The starting design is a 94-residue helical minibinder that rests two helices against the strands of a eukaryotic uracil phosphoribosyltransferase. Every structure and binding outcome here comes from prediction, and none has been measured.

Target sequence: MSYPENVVVLKSNHQLKGLFTIIRNRETKREDFIFYSDRIIRLLIEEGLYCLPFHETTITTPTGCEYQGVTFASKICGVSIVRAGESMEAGLRAVCKHIKIGKILIQRDEETALPKLLYAKLPHDIANRQVLLLDPMLATGGTVTQAVEVLLERGVKEENIVFINLVASPEGIKVFTDKYPRVKVVTGEIDSHLNEKKYIIPGLGDFGNLYFGTED

Starting binder: DNKDNYKRIYEYFARSNIVTEEVEEIQEELEEILEDGDFDDDAEEIFDELFLKFLEEVLELARAKGNKEGVEVIEFLMEEMGEDDDDDDDDDDQ

The two are predicted to dock like this:
Amino acid sequence: MSYPENVVVLKSNHQLKGLFTIIRNRETKREDFIFYSDRIIRLLIEEGLYCLPFHETTITTPTGCEYQGVTFASKICGVSIVRAGESMEAGLRAVCKHIKIGKILIQRDEETALPKLLYAKLPHDIANRQVLLLDPMLATGGTVTQAVEVLLERGVKEENIVFINLVASPEGIKVFTDKYPRVKVVTGEIDSHLNEKKYIIPGLGDFGNLYFGTED
Amino acid sequence: DNKDNYKRIYEYFARSNIVTEEVEEIQEELEEILEDGDFDDDAEEIFDELFLKFLEEVLELARAKGNKEGVEVIEFLMEEMGEDDDDDDDDDDQ
């Protein structure tokens, strides 16, 4: 299967596949869903950090030797797409000490069927930061598209955005990457398709409801 | 900026037929505060109290109509609007 150059899919191995098996299983209890989702989220965050720009730097080790290393070239922040994207904030904080995390809430406008921004709270200097945009589910691509538009309006450059995603549809990947080819996408798995109700198939259901315990 | 967030929130719930005359009266008070253009500390306190009252009224209506998505949205907003004490300028991202 071929996808655009700006899309990075986690390398599939039995360990990762095992994690996905657990979180996709309808018999998995919420505590285990959270625990094993968090393990996948950590892998996604680390892969997203690999996508950011670094500068070379030289340090001196405790033995008095030079070490030719790297450090992040720019300040970073996270931005979660509420509500499901909030599930990824803890994994980001576990890796990036004292990271600022903004939030964007987008809901479908029932009259137009288009995504509409309801709430945004972002670092005031976000235009100067690398942005890790967090949303575990990429279905039609409408929500993440609107979130990127909000970031661009705030002065964030498209190439400074990395979208971190757990499960995507191929339709959503295409919609999003066609519109924002400079946004890097990191995803855990790209599934088969969207069904008629716009659910990702085989998918795992509603990530936000499963993670936060708001099923009906 | 709460001003823009508030307007988007009101329009969202108006289109969901959750808005009543009582809610609209609170919204008019909020807009009067915003239209005065002078958003000092006293105006901000009055605005925050009224906005929280607005959210509480809309929450009751969303619950009464069984609008579960609306309830979740409002509960998120109430929690976020009430927690505005984390403006530290610590930029240590690593």
């Amino acid at each position: 299967m071929s996808y655009p150059e700006n899309v990075v899919v986690l390398k599939s191995n039995h360990q990762l596949k095992g994690l996905f098996t657990i979180i996709r299983n309808r018999e998995t209890k919420r505590e285990d869903f959270i625990f094993y989702s968090d393990r996948i989220i950590r892998l996604l965050i680390e892969e997203g950090l690999y996508c950011l720009p670094f500068h070379e730097t030289t340090i001196t080790t405790p033995t008095g030797c030079e070490y030719q290393g790297v450090t992040f070239a720019s300040k970073i922040c996270g931005v979660s797409i509420v509500r499901a994207g909030e599930s990824m904030e803890a994994g980001l904080r576990a890796v990036c000490k004292h990271i600022k995390i903004g939030k964007i809430l987008i809901q479908r406008d029932e009259e137009t069927a288009l995504p509409k921004l309801l709430y945004a709270k972002l670092p005031h200097d976000i235009a100067n930061r690398q942005v890790l945009l967090l949303d575990p589910m990429l279905a039609t691509g409408g929500t993440v598209t609107q979130a990127v538009e909000v970031l661009l309006e705030r002065g964030v450059k498209e190439e400074n955005i990395v979208f971190i995603n757990l499960v995507a549809s191929p339709e959503g990947i295409k919609v999003f990457t066609d519109k924002y080819p400079r946004v890097k996408v990191v995803t855990g798995e790209i599934d088969s398709h969207l069904n008629e109700k716009k659910y990702i198939i085989p998918g795992l259901g509603d990530f936000g409801n499963l993670y936060f315990g708001t099923e009906d | 900026d709460n001003k823009d967030n508030y307007k988007r929130i009101y329009e969202y719930f108006a289109r969901s037929n959750i808005v009543t005359e009582e809610v609209e009266e609170i919204q008019e008070e909020l807009e009067e505060i915003l239209e005065d253009g002078d958003f000092d500390d006293d105006a901000e306190e009055i605005f925050d109290e009224l906005f929280l009252k607005f959210l509480e009224e809309v929450l009751e209506l969303a619950r009464a109509k069984g609008n579960k998505e609306g309830v979740e949205v409002i509960e998120f907003l109430m929690e976020e609007m009430g927690e505005d004490d984390d403006d530290d300028d610590d930029d240590d991202d690593q």

From binder helix 1, Asn5, Arg8 and Tyr12 cover the target's Gln107 and its stretch from Leu117 to Ala120. From helix 4, Val73 meets target Gln107, while Phe76, Leu77, Glu80 and Met81 gather around target Tyr119. Binder Glu72 forms a salt bridge with target Arg83, and an acidic tail reaches toward target Lys75 and Arg129. This design is the first running best.

The first variant combines p.Arg15Lys, p.Glu80Ser and p.Gln94Leu, and the predicted effect is strongly negative. Beforehand, binder Arg15 pairs with target Asp109, Glu80 lies against target Lys103 and Tyr119, and Gln94 against target Phe72. The variant cannot be placed reliably, so its new contacts are unknown. Serine may be too short to cover the surface that glutamate does.

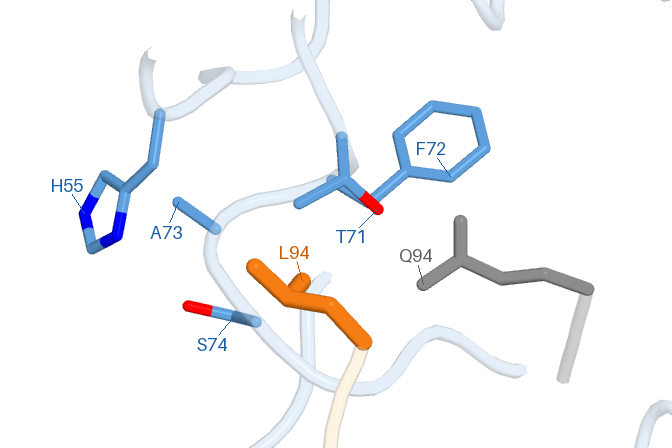
The p.Gln94Leu edit is overlaid on the earlier pose, with the old side chain gray, the new one orange and target residues, including Thr71 and Phe72, blue. Each close-up shows one of several predicted models, with close polar atoms joined by dashes; the text counts only contacts that most of the models share.

With p.Lys68Ser, p.Leu77Tyr and p.Asp89Asn, the predicted effect is also strongly negative. Binder Lys68 and Asp89 only graze the target's Asp216 and Lys100, whereas Leu77 sits against target Tyr119. No dependable pose emerges, and crowding by the larger tyrosine is one possible reason.

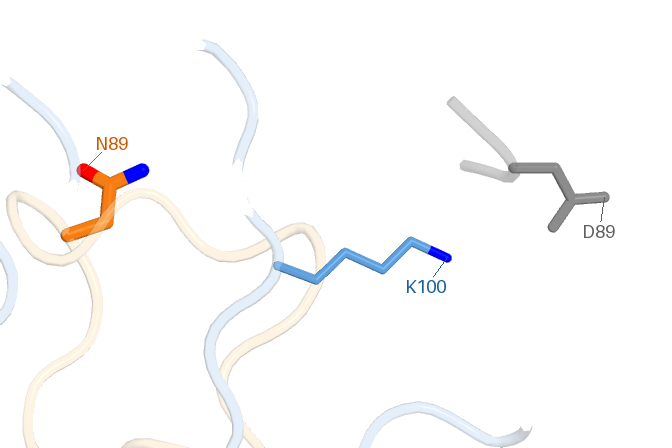
The p.Asp89Asn edit appears beside target Lys100, overlaid on the earlier pose.

Pairing p.Glu80Arg with p.Asp93Ser has a large negative predicted effect. The first edit puts a positive charge where the binder meets target Lys103, and the second replaces a residue hydrogen-bonded to the backbone of target Ile76. Either repulsion or a lost bond could matter, but the new pose is too uncertain to tell.

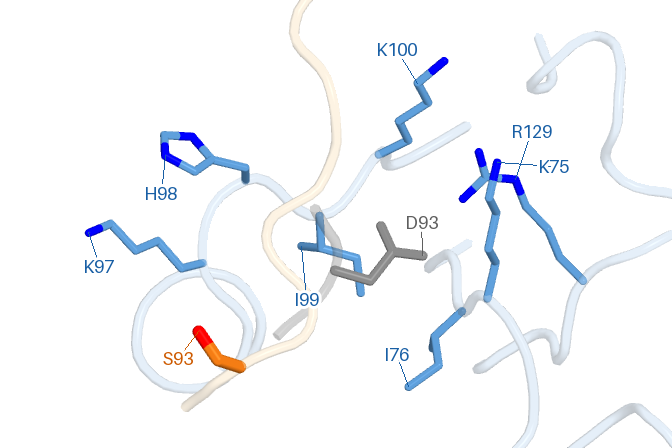
Laid onto the earlier pose, p.Asp93Ser is shown with target Lys75, Ile76 and Lys100.

Next come p.Ile26Tyr and p.Glu79Arg, whose predicted effect is positive, and both enter the running best. Binder position 26, in helix 2, has no stable target contact before or after. Position 79 goes from none to a light touch on target Glu86, while binder Arg15 loses its bridge to target Asp109. Replacing an acid with a base near a target acid plausibly helps, though the edits are not tested separately.

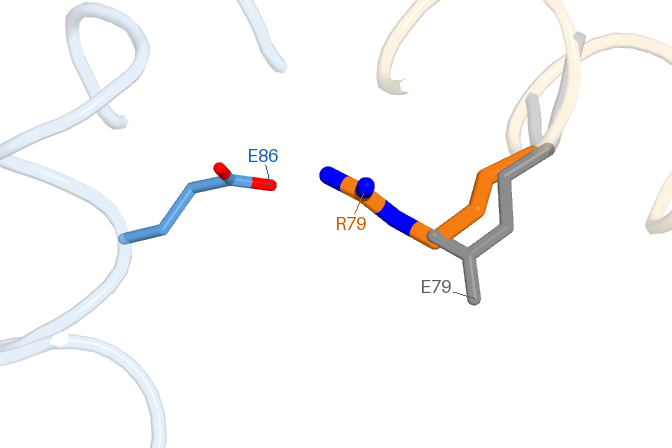
The p.Glu79Arg edit is drawn with target Glu86.

For p.Glu45Arg with p.Phe54Met, the predicted effect is positive, and both are carried forward. These helix 3 positions make no steady contact with the target in either form. Elsewhere, binder Val73 gains contact with target Leu118, and binder Lys68 loses a salt bridge to target Asp216. The helices may settle differently, but direct contacts do not explain the gain.

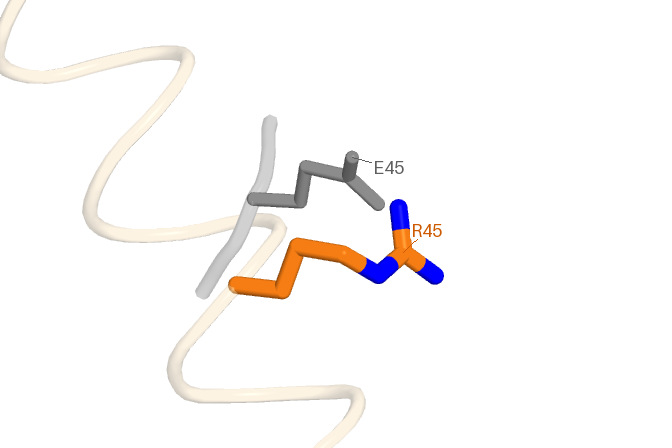
The p.Glu45Arg edit has no target residue near enough to draw.

The variant carrying p.Asp92Thr and p.Gln94Tyr has a neutral predicted effect and is not kept. Binder position 92 trades a faint contact with target Lys100 for one with Lys97. Binder Gln94 has no steady partner by now, and its tyrosine replacement lies against target Phe72. An aromatic contact at the end of a probably flexible tail seems to be worth little.

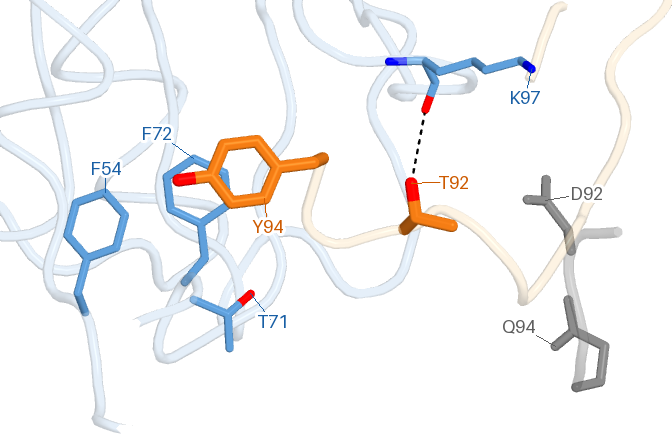
Here p.Asp92Thr and p.Gln94Tyr appear with target Phe72 and Lys97, the old binder overlaid on the new pose.

Combining p.Glu69Arg and p.Val73Tyr gives a strongly negative predicted effect. In the running best, binder Glu69 hydrogen-bonds to target Gln107, and Val73 nestles among target Leu105, Gln107 and Leu118. The variant finds no reliable placement. A site that suits compact valine may lack room for a tyrosine ring.

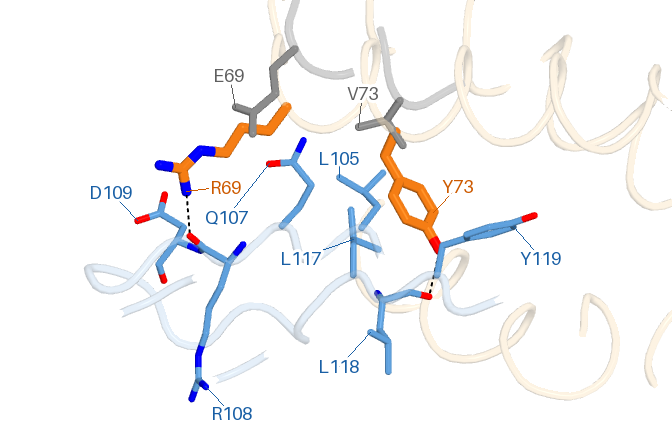
The edits p.Val73Tyr and p.Glu69Arg are shown with target Leu105, Gln107 and Leu118.

When p.Arg8Gln accompanies p.Phe76Tyr, the predicted effect is strongly negative. Binder Arg8 originally lies along target Leu117 and Leu118, and Phe76 spans target Val82, Glu86, Lys103, Leu105 and Tyr119. The new arrangement is uncertain. Burying tyrosine's hydroxyl without a partner could be costly, as could shortening the arginine.

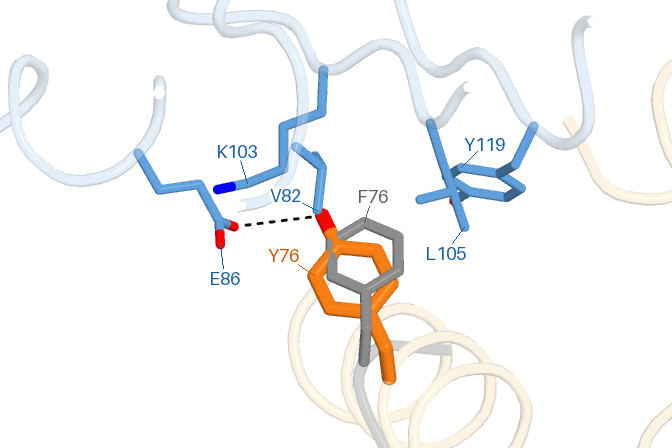
Target Val82, Glu86, Lys103, Leu105 and Tyr119 surround p.Phe76Tyr.

The trio p.Ala14Glu, p.Ile46Arg and p.Asp88Leu has a positive predicted effect and joins the running best. Binder positions 14 and 46 lack stable target contacts before and after. Binder Asp88, in helix 5, also has none, but leucine there settles against target Lys121, Leu122 and Pro123. Covering this largely nonpolar patch is the likeliest explanation, although the companion edits may contribute.

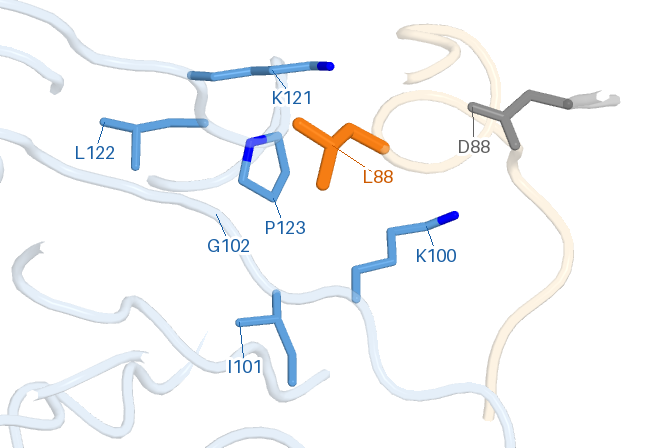
With the old binder overlaid on the new pose, p.Asp88Leu is shown near target Lys121, Leu122 and Pro123.

Together, p.Asp84Ser and p.Asp91Gly have a neutral predicted effect, so the running best stands. Binder position 84 brushes target Lys121 either way, and position 91 shifts a glancing contact from target Lys75 to Lys100. Neither acid appears to contribute much.

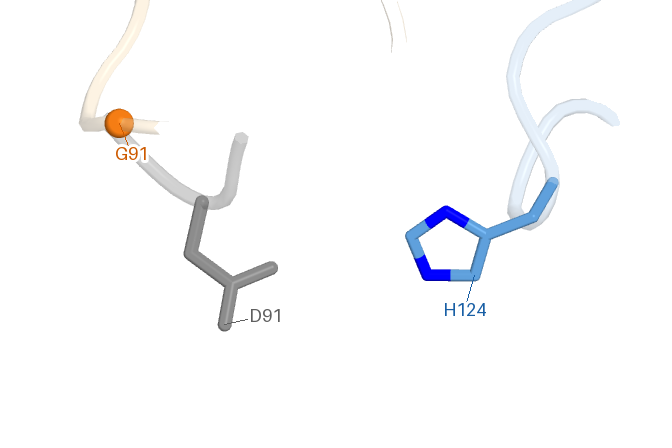
The p.Asp91Gly edit is drawn with target His124.

For p.Glu69Asp, p.Glu72Lys and p.Asp89Glu, the predicted effect is again neutral, and none is kept. Binder position 69 still skims target Gln107. Binder Lys72 turns the bridge with target Arg83 into a like-charge encounter, but gains a hydrogen bond to target Asn209 and a bridge to Asp216. Binder position 89 trades its bonds with target His124 for a backbone hydrogen bond to Lys100. These losses and gains, with others elsewhere, may cancel.

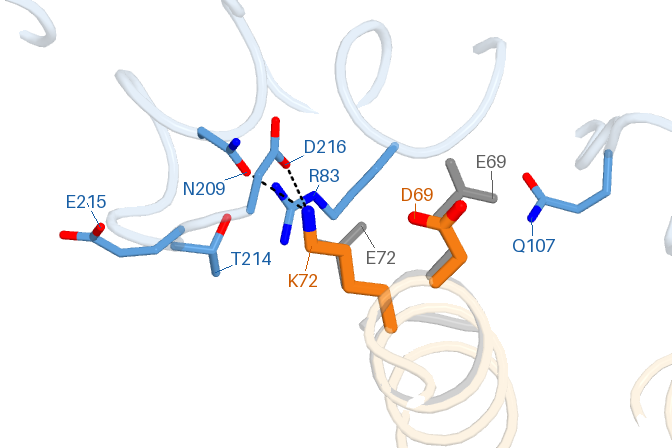
The edits p.Glu72Lys and p.Glu69Asp appear with target Arg83, Gln107, Asn209 and Asp216.

A strongly negative predicted effect follows p.Ile9Val with p.Glu80Tyr. Shortening binder Ile9 loosens its contact with target Leu118. Binder Glu80, despite lying near the target's acidic Glu86, by now hydrogen-bonds to target Tyr119 and forms a salt bridge with Lys121. Tyrosine bonds to target Glu86 instead and gives up both links, which is probably a poor trade.

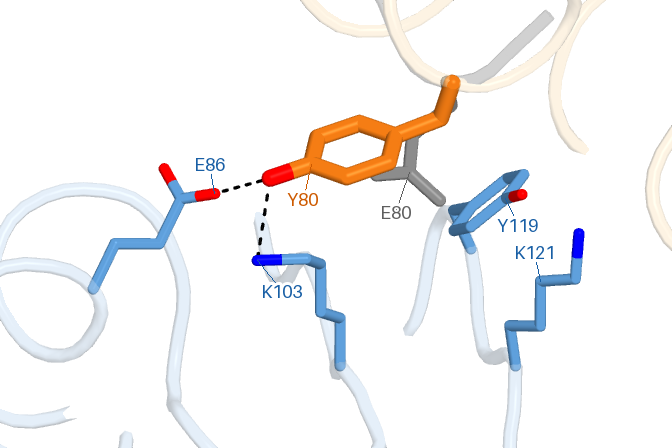
The p.Glu80Tyr edit is shown among target Glu86, Lys103, Tyr119 and Lys121.

With p.Lys68Ala and p.Leu77Arg, the predicted effect is negative by a wide margin. Binder Lys68 has only a marginal contact with target Asp216, so suspicion falls on Leu77, which rests on target Tyr119. No trustworthy pose is available, but this result and the earlier tyrosine variant both fit a preference for a medium-sized nonpolar side chain.

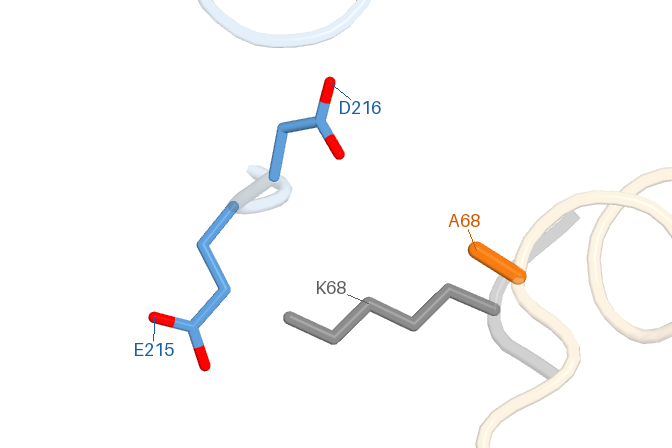
Overlaid on the earlier pose, p.Lys68Ala appears with target Glu215 and Asp216.

Joining p.Lys68Ala to p.Glu80Lys yields a strongly negative predicted effect. Binder Ala68 loses the faint contact with target Asp216. Binder Lys80 still lies against target Lys103 and Tyr119, but lacks glutamate's hydrogen bond and salt bridge. Filling the space is apparently not enough.

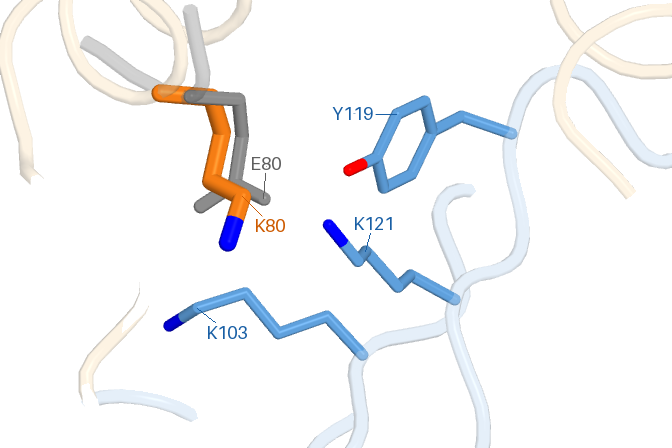
The p.Glu80Lys edit is drawn with target Lys103, Tyr119 and Lys121.

For p.Lys68Met, p.Glu80Arg and p.Leu88Ile, the predicted effect is negative. Binder Met68 has no stable partner, while Ile88 keeps leucine's contacts and adds a backbone hydrogen bond to target Lys100. Binder Arg80 loses glutamate's polar links and brings a like charge near target Lys103, making it the likeliest cause. As in the Tyr80 and Lys80 variants, binder Phe76 also loses contact with target Glu86.

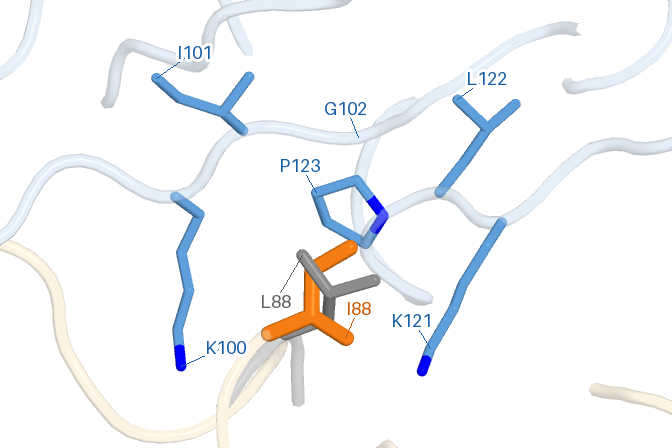
The p.Leu88Ile edit sits beside target Lys100, Lys121, Leu122 and Pro123.

The set p.Asn5Leu, p.Val73Ser and p.Asp89Tyr has a large negative predicted effect. Binder Leu5 stays on target Tyr119 but loses the backbone bond to Ala120, and binder Tyr89 touches target His124 without aspartate's hydrogen bonds. Binder Ser73 bonds to target Gln107 but leaves Leu105 and Leu118. Each edit sacrifices an interaction, so the cost may be shared.

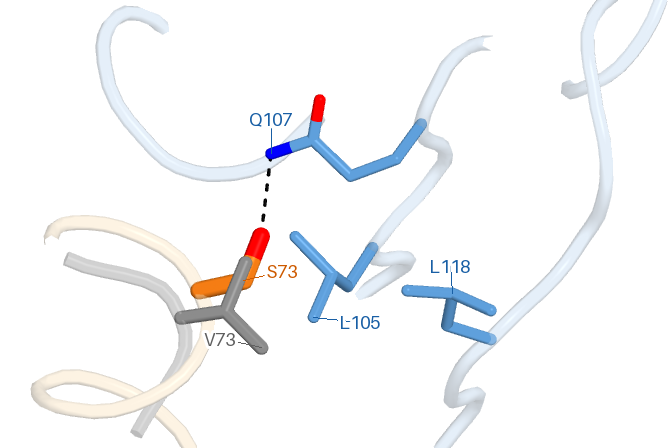
The p.Val73Ser edit appears with target Leu105, Gln107 and Leu118.

With p.Asp89Gly and p.Asp90Asn, the predicted effect is neutral, and neither is kept. These binder positions give up hydrogen bonds to target His124 and Lys100, respectively, and both now merely brush Lys100. New contacts, including binder Asp93 against target Lys97 and His98, may compensate. The bonds to target His124 therefore look dispensable.

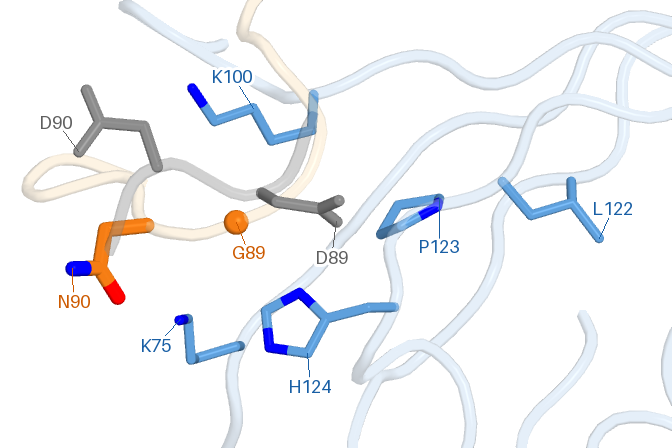
The edits p.Asp89Gly and p.Asp90Asn are shown with target Lys100, Pro123 and His124.

The overall best design carries p.Ala14Glu, p.Ile26Tyr, p.Glu45Arg, p.Ile46Arg, p.Phe54Met, p.Glu79Arg and p.Asp88Leu. Relative to the start, their combined predicted effect is strongly positive, and the interface is modelled with confidence.

Final binder: DNKDNYKRIYEYFERSNIVTEEVEEYQEELEEILEDGDFDDDAERRFDELFLKMLEEVLELARAKGNKEGVEVIEFLMREMGEDDDDLDDDDDQ

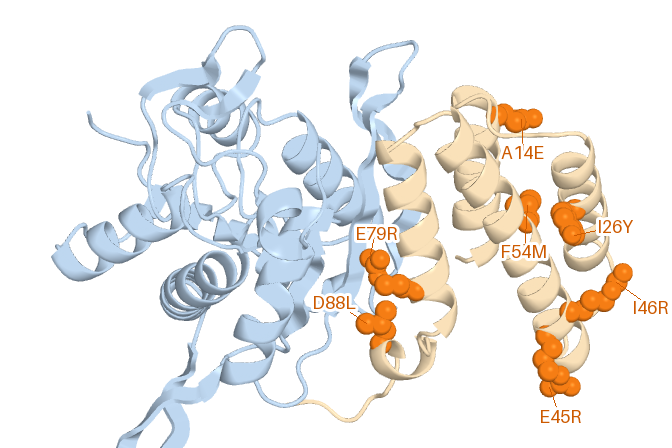
The whole final complex shows the target in pale blue and the binder in pale orange, with side chains that differ from the start as orange spheres.

The predictions favor a binder whose helices 1 and 4 cover the target's Leu105, Leu118 and Tyr119, though each preference is inferred from edits made in groups. On binder helix 4, they favor compact nonpolar Val73, aromatic Phe76 and aliphatic Leu77. On helix 1, they favor keeping Asn5 for its hydrogen bond and Arg8, Ile9 and Tyr12 for their contacts with target Leu118.

Around that core, the favored binder has acidic Glu80 bonded to target Tyr119 and Lys121, basic Arg79 bridging to target Glu86 in the final model, and nonpolar Leu88 against target Lys121, Leu122 and Pro123. Binder position 72 and much of the acidic tail appear more tolerant. The changes to avoid are bulkier or more polar side chains at binder positions 73, 76 and 77, and the loss of Glu80, whose replacement by serine, tyrosine, lysine or arginine always accompanies a negative predicted effect.